Q: An arginine projects from a loop at the binding site of this target, a bacterial DUF1573 domain-containing protein.

The target sequence is: MRNALIACALIIGLQTGPEMQLVPPKLELHADSAGFAQGRVKVLNRGGEPLQLRKVVPSCKCAAATVLTNPIYPLEVGEILVHINTRDWRDSISTVELEIESNAAPTRYVVTVHRRR

The starting binder, a nanobody numbered sequentially along its chain, is: QVQLVETGGGLVQAGGSLRLSCVASGGSISRYDAGWFRQAPGKERDFVAGIDDSGGRTYYQDSVKGRFTISRDNAKNTVYLQMNSLKPEDTAVYYCKAVGLYVGGGGPSDGVWGRGTLVTVSS

Modelled complex:
Amino acid sequence: MRNALIACALIIGLQTGPEMQLVPPKLELHADSAGFAQGRVKVLNRGGEPLQLRKVVPSCKCAAATVLTNPIYPLEVGEILVHINTRDWRDSISTVELEIESNAAPTRYVVTVHRRR
Amino acid sequence: QVQLVETGGGLVQAGGSLRLSCVASGGSISRYDAGWFRQAPGKERDFVAGIDDSGGRTYYQDSVKGRFTISRDNAKNTVYLQMNSLKPEDTAVYYCKAVGLYVGGGGPSDGVWGRGTLVTVSS
């Protein structure tokens, strides 16, 4: 049985480790006339330890992500650039997920791209 | 645009205490995570303590745990650092920093820094 005592103890101990906050919480992009979309994701480290971004793995080969800031120290903001090539897409809207691997909890990030047909 | 001013620095004997204040103006601190950093002569600026926007979560560098306490009073637009059991190695300029990811509708920034306040701990 989990109870409030566990939550209280965790709050007291939660000042360890890095904590990633991504802004925006999900990314909405529009492809240009050539079929390419790009955007930026801000990464705030809300934790007390340096955040080390190890790998950003897109769900498709149509996407690439570039880590511009690493490590991200406590209360600092870094950036990830996202590039998506939609030219082989069948649909006018689709999503790409990024798995962001770090010394914090693994995080999945959703990018929705609107393309002209 | 938020501006930060630190106060409360000064000269204190080892074992003594000081309380630093970081007063925000030009906007509300309540939308920001905040923290204290320090820079000793000839060293890089180092993280000391952090506090989230609501005050519910705090973080400390290992060397200050148990001696320093960060807090905030959003109604007074102020962040505090209570420093107890001070040691000569705590001597530094102390800086307040605020970081907000959607403040003012403009999106995230690199953060806002105060001007710093000097703390000198004599043995």
């Amino acid at each position: 049985m989990r109870n409030a005592l566990i939550a209280c103890a965790l709050i007291i101990g939660l000042q360890t480790g890095p904590e990633m906050q991504l802004v925006p919480p999900k990314l909405e992009l529009h492809a240009d006339s050539a079929g390419f979309a790009q955007g930026r994701v801000k990464v705030l480290n809300r934790g007390g330890e340096p955040l080390q971004l190890r790998k950003v793995v897109p769900s498709c080969k149509c996407a690439a992500a570039t880590v511009l800031t690493n490590p991200i120290y406590p209360l600092e903001v870094g950036e990830i650039l996202v590039h998506i090539n939609t030219r082989d897409w069948r649909d006018s809207i689709s999503t790409v997920e990024l798995e962001i691997e770090s010394n914090a909890a693994p995080t999945r990030y959703v990018v929705t791209v609107h393309r002209r047909r | 645009q938020v501006q930060l001013v630190e106060t409360g620095g000064g000269l204190v004997q080892a074992g003594g205490s000081l309380r630093l204040s970081c007063v925000a103006s030009g906007g509300s601190i309540s939308r920001y995570d905040a923290g204290w950093f320090r820079q000793a002569p000839g060293k890089e600026r180092d993280f000391v303590a952090g506090i989230d926007d609501s005050g519910g979560r705090t973080y400390y560098q290992d060397s200050v745990k148990g001696r320093f306490t960060i807090s905030r009073d959003n109604a007074k637009n102020t962040v505090y650092l209570q420093m107890n059991s001070l040691k000569p190695e705590d001597t530094a300029v102390y800086y307040c920093k605020a970081v907000g990811l959607y403040v003012g509708g403009g999106g995230p920034s690199d953060g806002v820094w105060g001007r710093g306040t000097l703390v000198t701990v004599s043995s």

How do they meet?

A: That arginine, target R46, forms salt bridges with binder D33 and D53, while binder Y59 hydrogen-bonds to its backbone. Binder R57 pairs with target E19. The nanobody's framework residues F37 and F47 rest on target L75 and P74, and its CDR3 covers strand residues including target V23, L44 and V77. All structures and binding effects here are computed, so experiments might show something different.

Q: Does A34->K/V99->L weaken the binder's hold?

A: Yes, the predicted hold is weaker. In the parent, the best design so far, A34 in CDR1 grazes target L75, and V99 in CDR3 sits against target L44 and L75. The mutant has no reliable pose, so contacts cannot explain the loss.

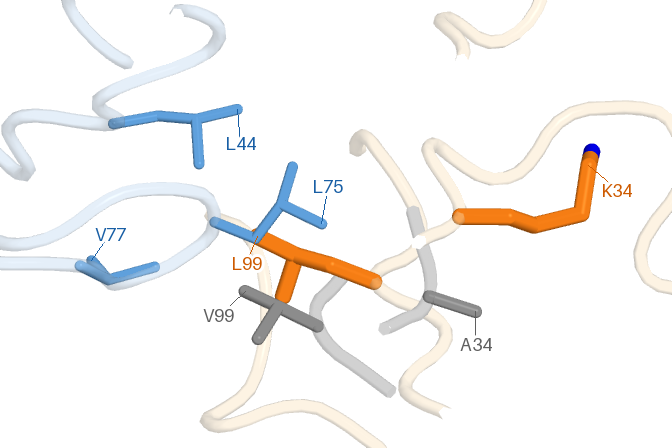
A34->K/V99->L near target L44, L75 and V77, with old side chains gray, new ones orange and target residues blue. Here and below, any dashes link polar atoms that lie close in one sampled model; a bond that most other predictions lack is treated as absent in the text.

Q: Does G111->Q leave the target more firmly bound?

A: Yes, more firmly in the prediction, and this mutant becomes the parent. The CDR3 glycine has no steady contact, whereas glutamine reaches target V77, probably extending the buried surface.

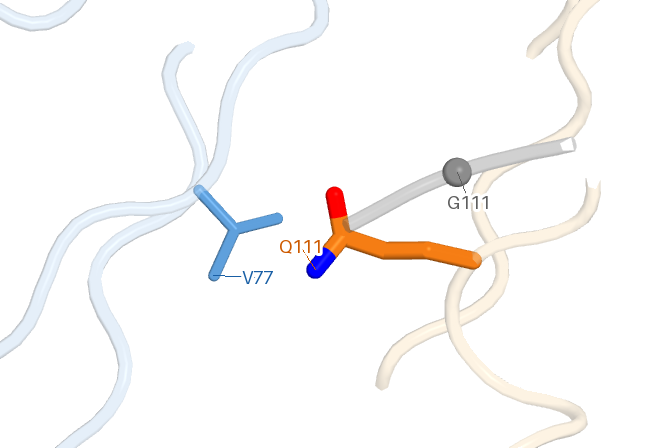
G111->Q beside target V77.

Q: Might D33->L/D52->Y bind more poorly?

A: Yes, far poorer binding is expected. Leucine in CDR1 touches target R46 and L75 but cannot form a salt bridge, and CDR2 position 52 only brushes R46 either way. The pose shifts, also breaking the bonds from binder D53 and Y59 to that arginine, which plausibly deepens the loss.

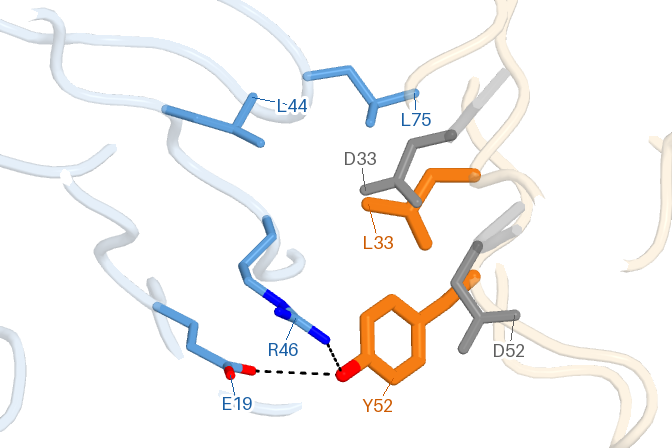
D33->L/D52->Y near target E19, L44, R46 and L75.

Q: What affinity change is expected for G50->D/Y59->G?

A: A predicted decrease. In CDR2, removing the tyrosine gives up its backbone hydrogen bond to target R46 and its packing along R46, G47 and G48. The new aspartate also sets a charge against hydrophobic target L75. Either could be responsible.

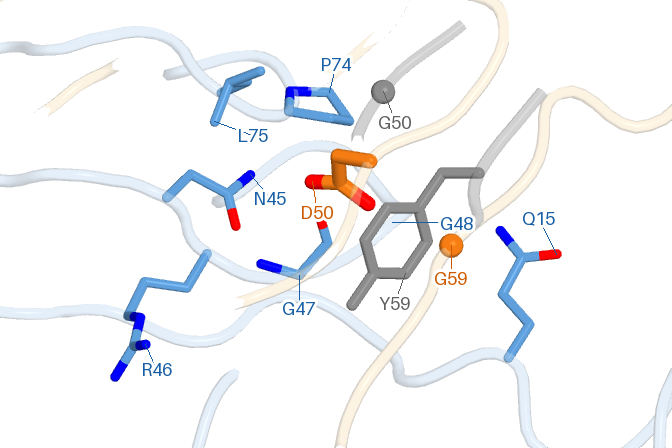
G50->D/Y59->G near target R46, G47, G48 and L75.

Q: Is binding gained or reduced with Y59->T/V99->Q?

A: Reduced, by prediction. Threonine still meets target G47 and G48 but loses the hydrogen bond to R46, while position 99, now polar, trades target L44 for L75. The binder shifts, making some new contacts, but its Q111 leaves target V77.

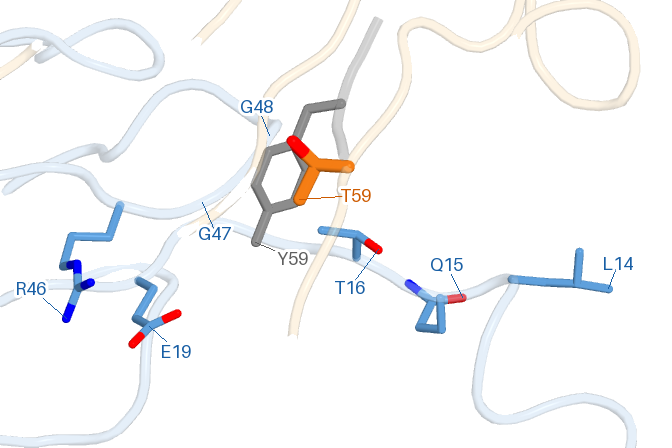
Y59->T near target R46, G47 and G48.

Q: Does L101->V loosen the hold?

A: No, the modelled hold is about the same, and the parent stays. This CDR3 position exchanges target V23, L44 and V77 for R46, apparently an even trade.

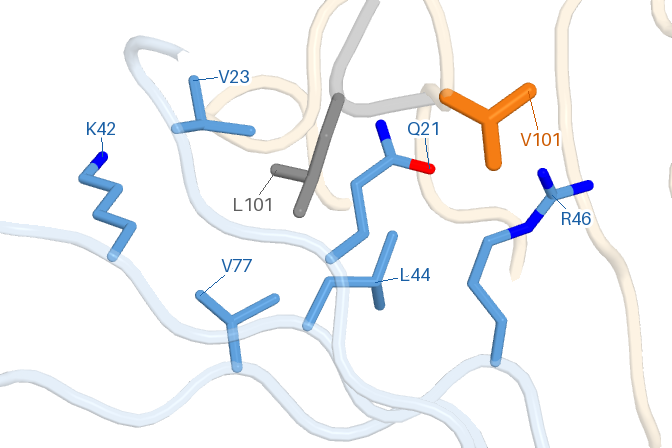
L101->V near target V23, L44, R46 and V77.

Q: Does Y59->H/S109->G hold the target more firmly than the parent?

A: Yes, firmer binding is predicted, and both mutations carry forward. Histidine keeps the hydrogen bond to the target R46 backbone and the contact with G47 and G48. In CDR3, glycine skims target V23, K42 and V77, where serine has no steady contact. Binder P108 also settles onto target V23 and P24, and binder K97 onto target L75. Glycine may let the loop fit closer, but neither mutation can be credited alone.

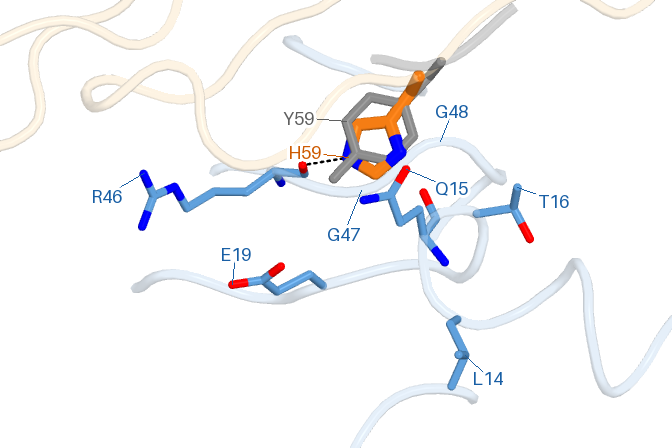
Y59->H near target R46, G47 and G48.

Q: Should D33->F/K97->Y be expected to bind worse?

A: Yes, much worse binding is predicted, and no dependable pose emerges. The parent's D33 bridges to target R46, and its K97 hydrogen-bonds to the target L75 backbone. Bulky aromatic rings probably substitute poorly for one or both charged groups.

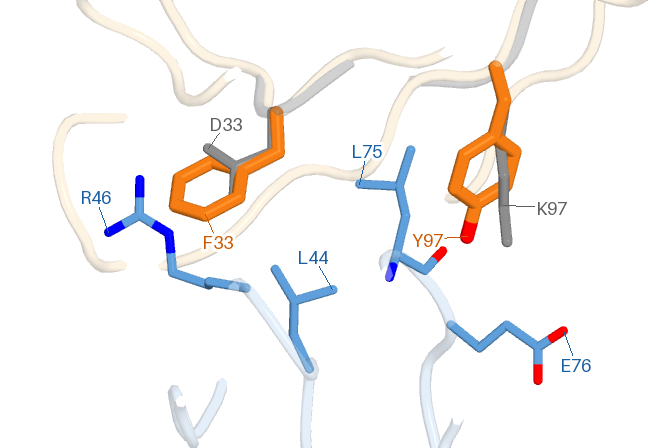
D33->F/K97->Y laid onto the parent's pose, near target R46, L75 and E76.

Q: How is affinity expected to change with V99->W?

A: It is predicted to fall sharply. Valine fits against target L44 and L75, while the tryptophan mutant cannot be placed with confidence. The likely reason is too little room for a large side chain, even a hydrophobic one.

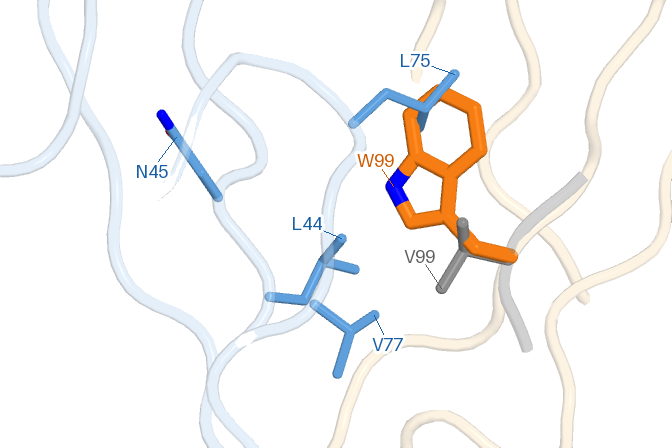
V99->W laid onto the parent's pose, near target L44, L75 and V77.

Q: Does H59->Y/Q111->K gain or lose binding?

A: It loses a great deal of predicted binding. Tyrosine lies along the target loop without histidine's hydrogen bond to R46, and lysine keeps the contact with target V77. Binder P108 leaves target P24 but gains a backbone hydrogen bond to target K42. These modest changes do not explain so large a drop.

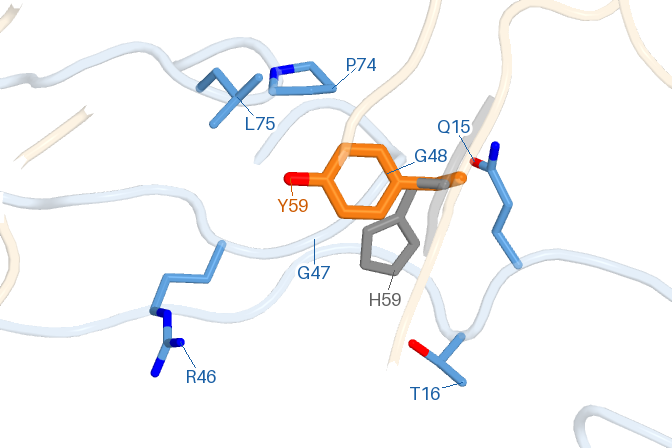
H59->Y near target R46, G47, G48 and P74.

Q: Does Q111->E reduce the hold?

A: No, the computed hold is essentially unchanged, and the parent keeps glutamine. Glutamate has a similar shape and also rests on target V77, so a negative charge seems tolerated.

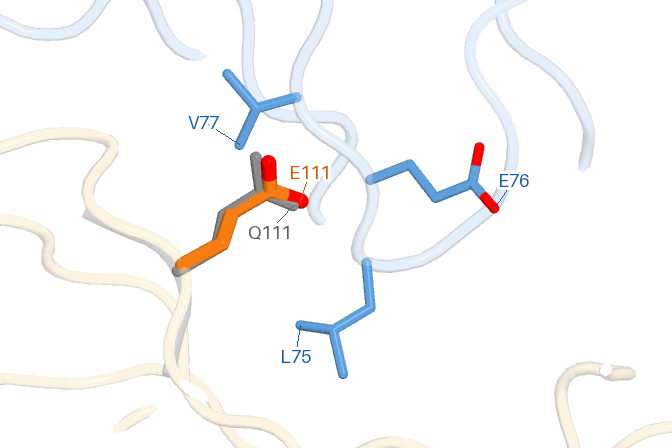
Q111->E near target L75, E76 and V77.

Q: Is the target bound more firmly with D52->P/G109->R?

A: No, less firmly in the prediction. Position 52 still only grazes target R46, while arginine loses glycine's light touch on the target strands. Binder L101 moves from target R46 to L44, and packing of binder K97 on target L75 and binder P108 on target P24 disappears. CDR3 may be seated less well.

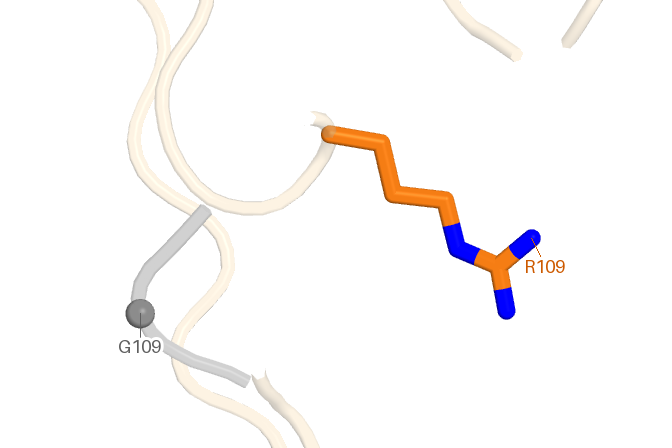
G109->R, with the parent laid onto the new pose and no target residue close enough to draw.

Q: Might H59->Y/G109->P bind more weakly?

A: Yes, weaker binding is expected. Tyrosine lacks histidine's hydrogen bond to target R46. Proline presses more fully on target V23, K42 and V77, but neighbouring binder P108 comes off target V23 and P24, perhaps because the loop stiffens.

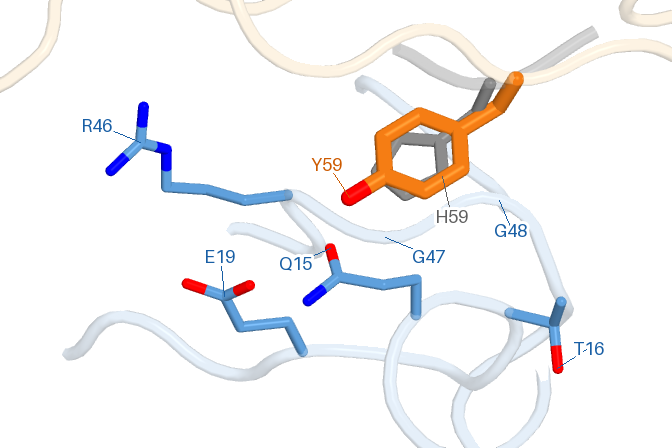
H59->Y near target E19, R46, G47 and G48.

Q: What should A34->V/H59->Y do to affinity?

A: Lower it, according to the prediction. Valine, like alanine, hardly reaches target L75. Tyrosine here keeps the hydrogen bond to target R46 and adds contact with target T16, while binder K97 loses its packing against target L75. The contacts offer no clear cause.

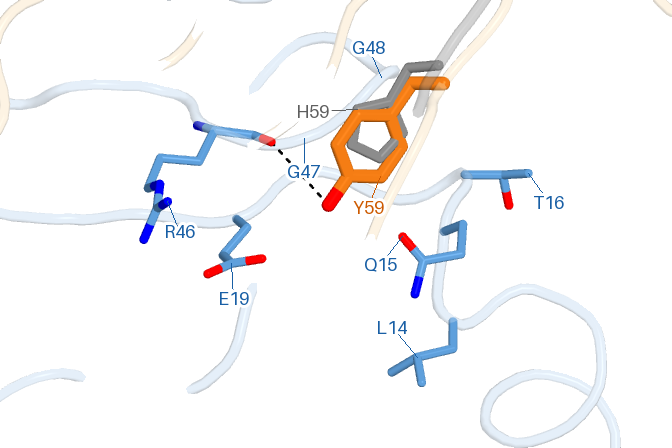
H59->Y near target T16, R46, G47 and G48.

Q: Is binding gained or reduced with G109->P/Q111->E?

A: Predicted binding is reduced. Glutamate still meets target V77 and is neutral alone, which points to proline. Again it gains contact with target V23, K42 and V77 while binder P108 loses target V23 and P24, so a local gain seems to cost more next door.

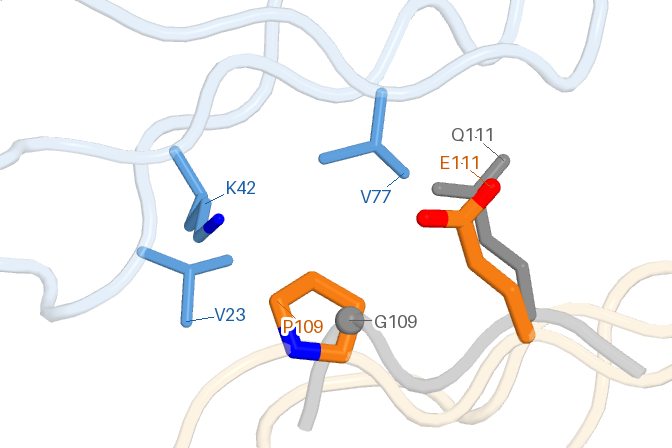
G109->P/Q111->E near target V23, K42 and V77, with the parent laid onto the new pose.

Q: Does L101->V/P108->A weaken the hold?

A: No, the modelled hold becomes firmer, making this the parent. Position 101 stays against target R46 and adds a backbone hydrogen bond to target Q21. Alanine keeps target V23 but releases P24, and binder V103 reaches target P25. Since L101->V alone is neutral in an earlier parent, removing proline may let CDR3 settle, possibly with help from valine.

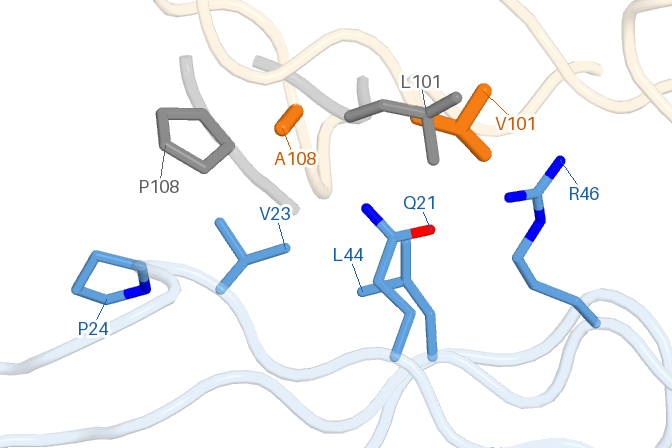
L101->V/P108->A near target Q21, V23, P24 and R46.

Q: Does D33->L bind more firmly than the parent?

A: No, it is predicted to bind less firmly. Leucine lies against target L44, R46 and L75 but forfeits the salt bridge, and binder H59 loses a hydrogen bond to the target G48 backbone. Nonpolar contact apparently cannot replace the charge pairing.

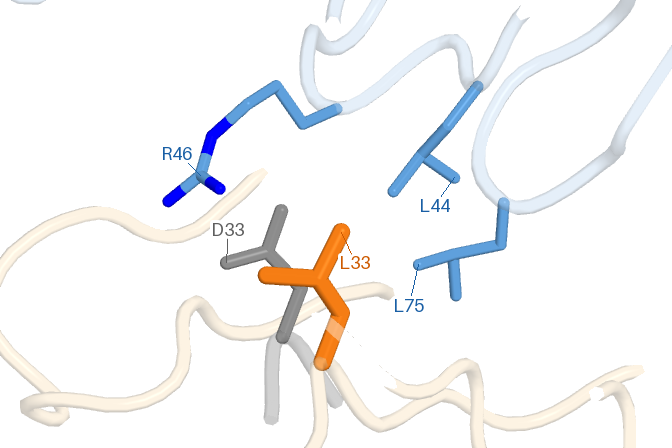
D33->L near target L44, R46 and L75.

Q: Which design is best overall?

A: The one carrying Y59->H/L101->V/P108->A/S109->G/G111->Q. It is predicted to bind far better than the start, with a confidently modelled interface.

Its sequence is: QVQLVETGGGLVQAGGSLRLSCVASGGSISRYDAGWFRQAPGKERDFVAGIDDSGGRTHYQDSVKGRFTISRDNAKNTVYLQMNSLKPEDTAVYYCKAVGVYVGGGGAGDQVWGRGTLVTVSS

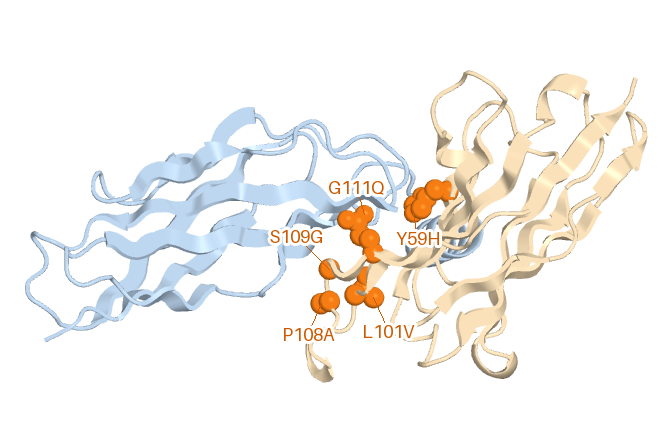
The final complex, with the target pale blue, the binder pale orange and side chains that differ from the start as orange spheres.

Q: What does this target want from a binder?

A: The predictions favor acidic partners for target R46, at binder D33 and D53, with direct evidence for D33. They lean toward histidine at binder 59, hydrogen-bonding to the target loop's backbone, although that position never changes alone. Around target L44, P74 and L75, the best design keeps a compact V99, aromatic F37 and F47, and hydrogen-bonding K97. Its R57 pairs with target E19 but, like those phenylalanines, is never varied.

In CDR3, the predictions favor glutamine or glutamate at 111 to reach target V77, and a combination of valine at 101 with small residues at 108 and 109. They disfavor a hydrophobic replacement for D33, bulk at 99 and probably proline at 109. Arginine at 109 and lysine at 111 are also suspect, though each appears only alongside another mutation.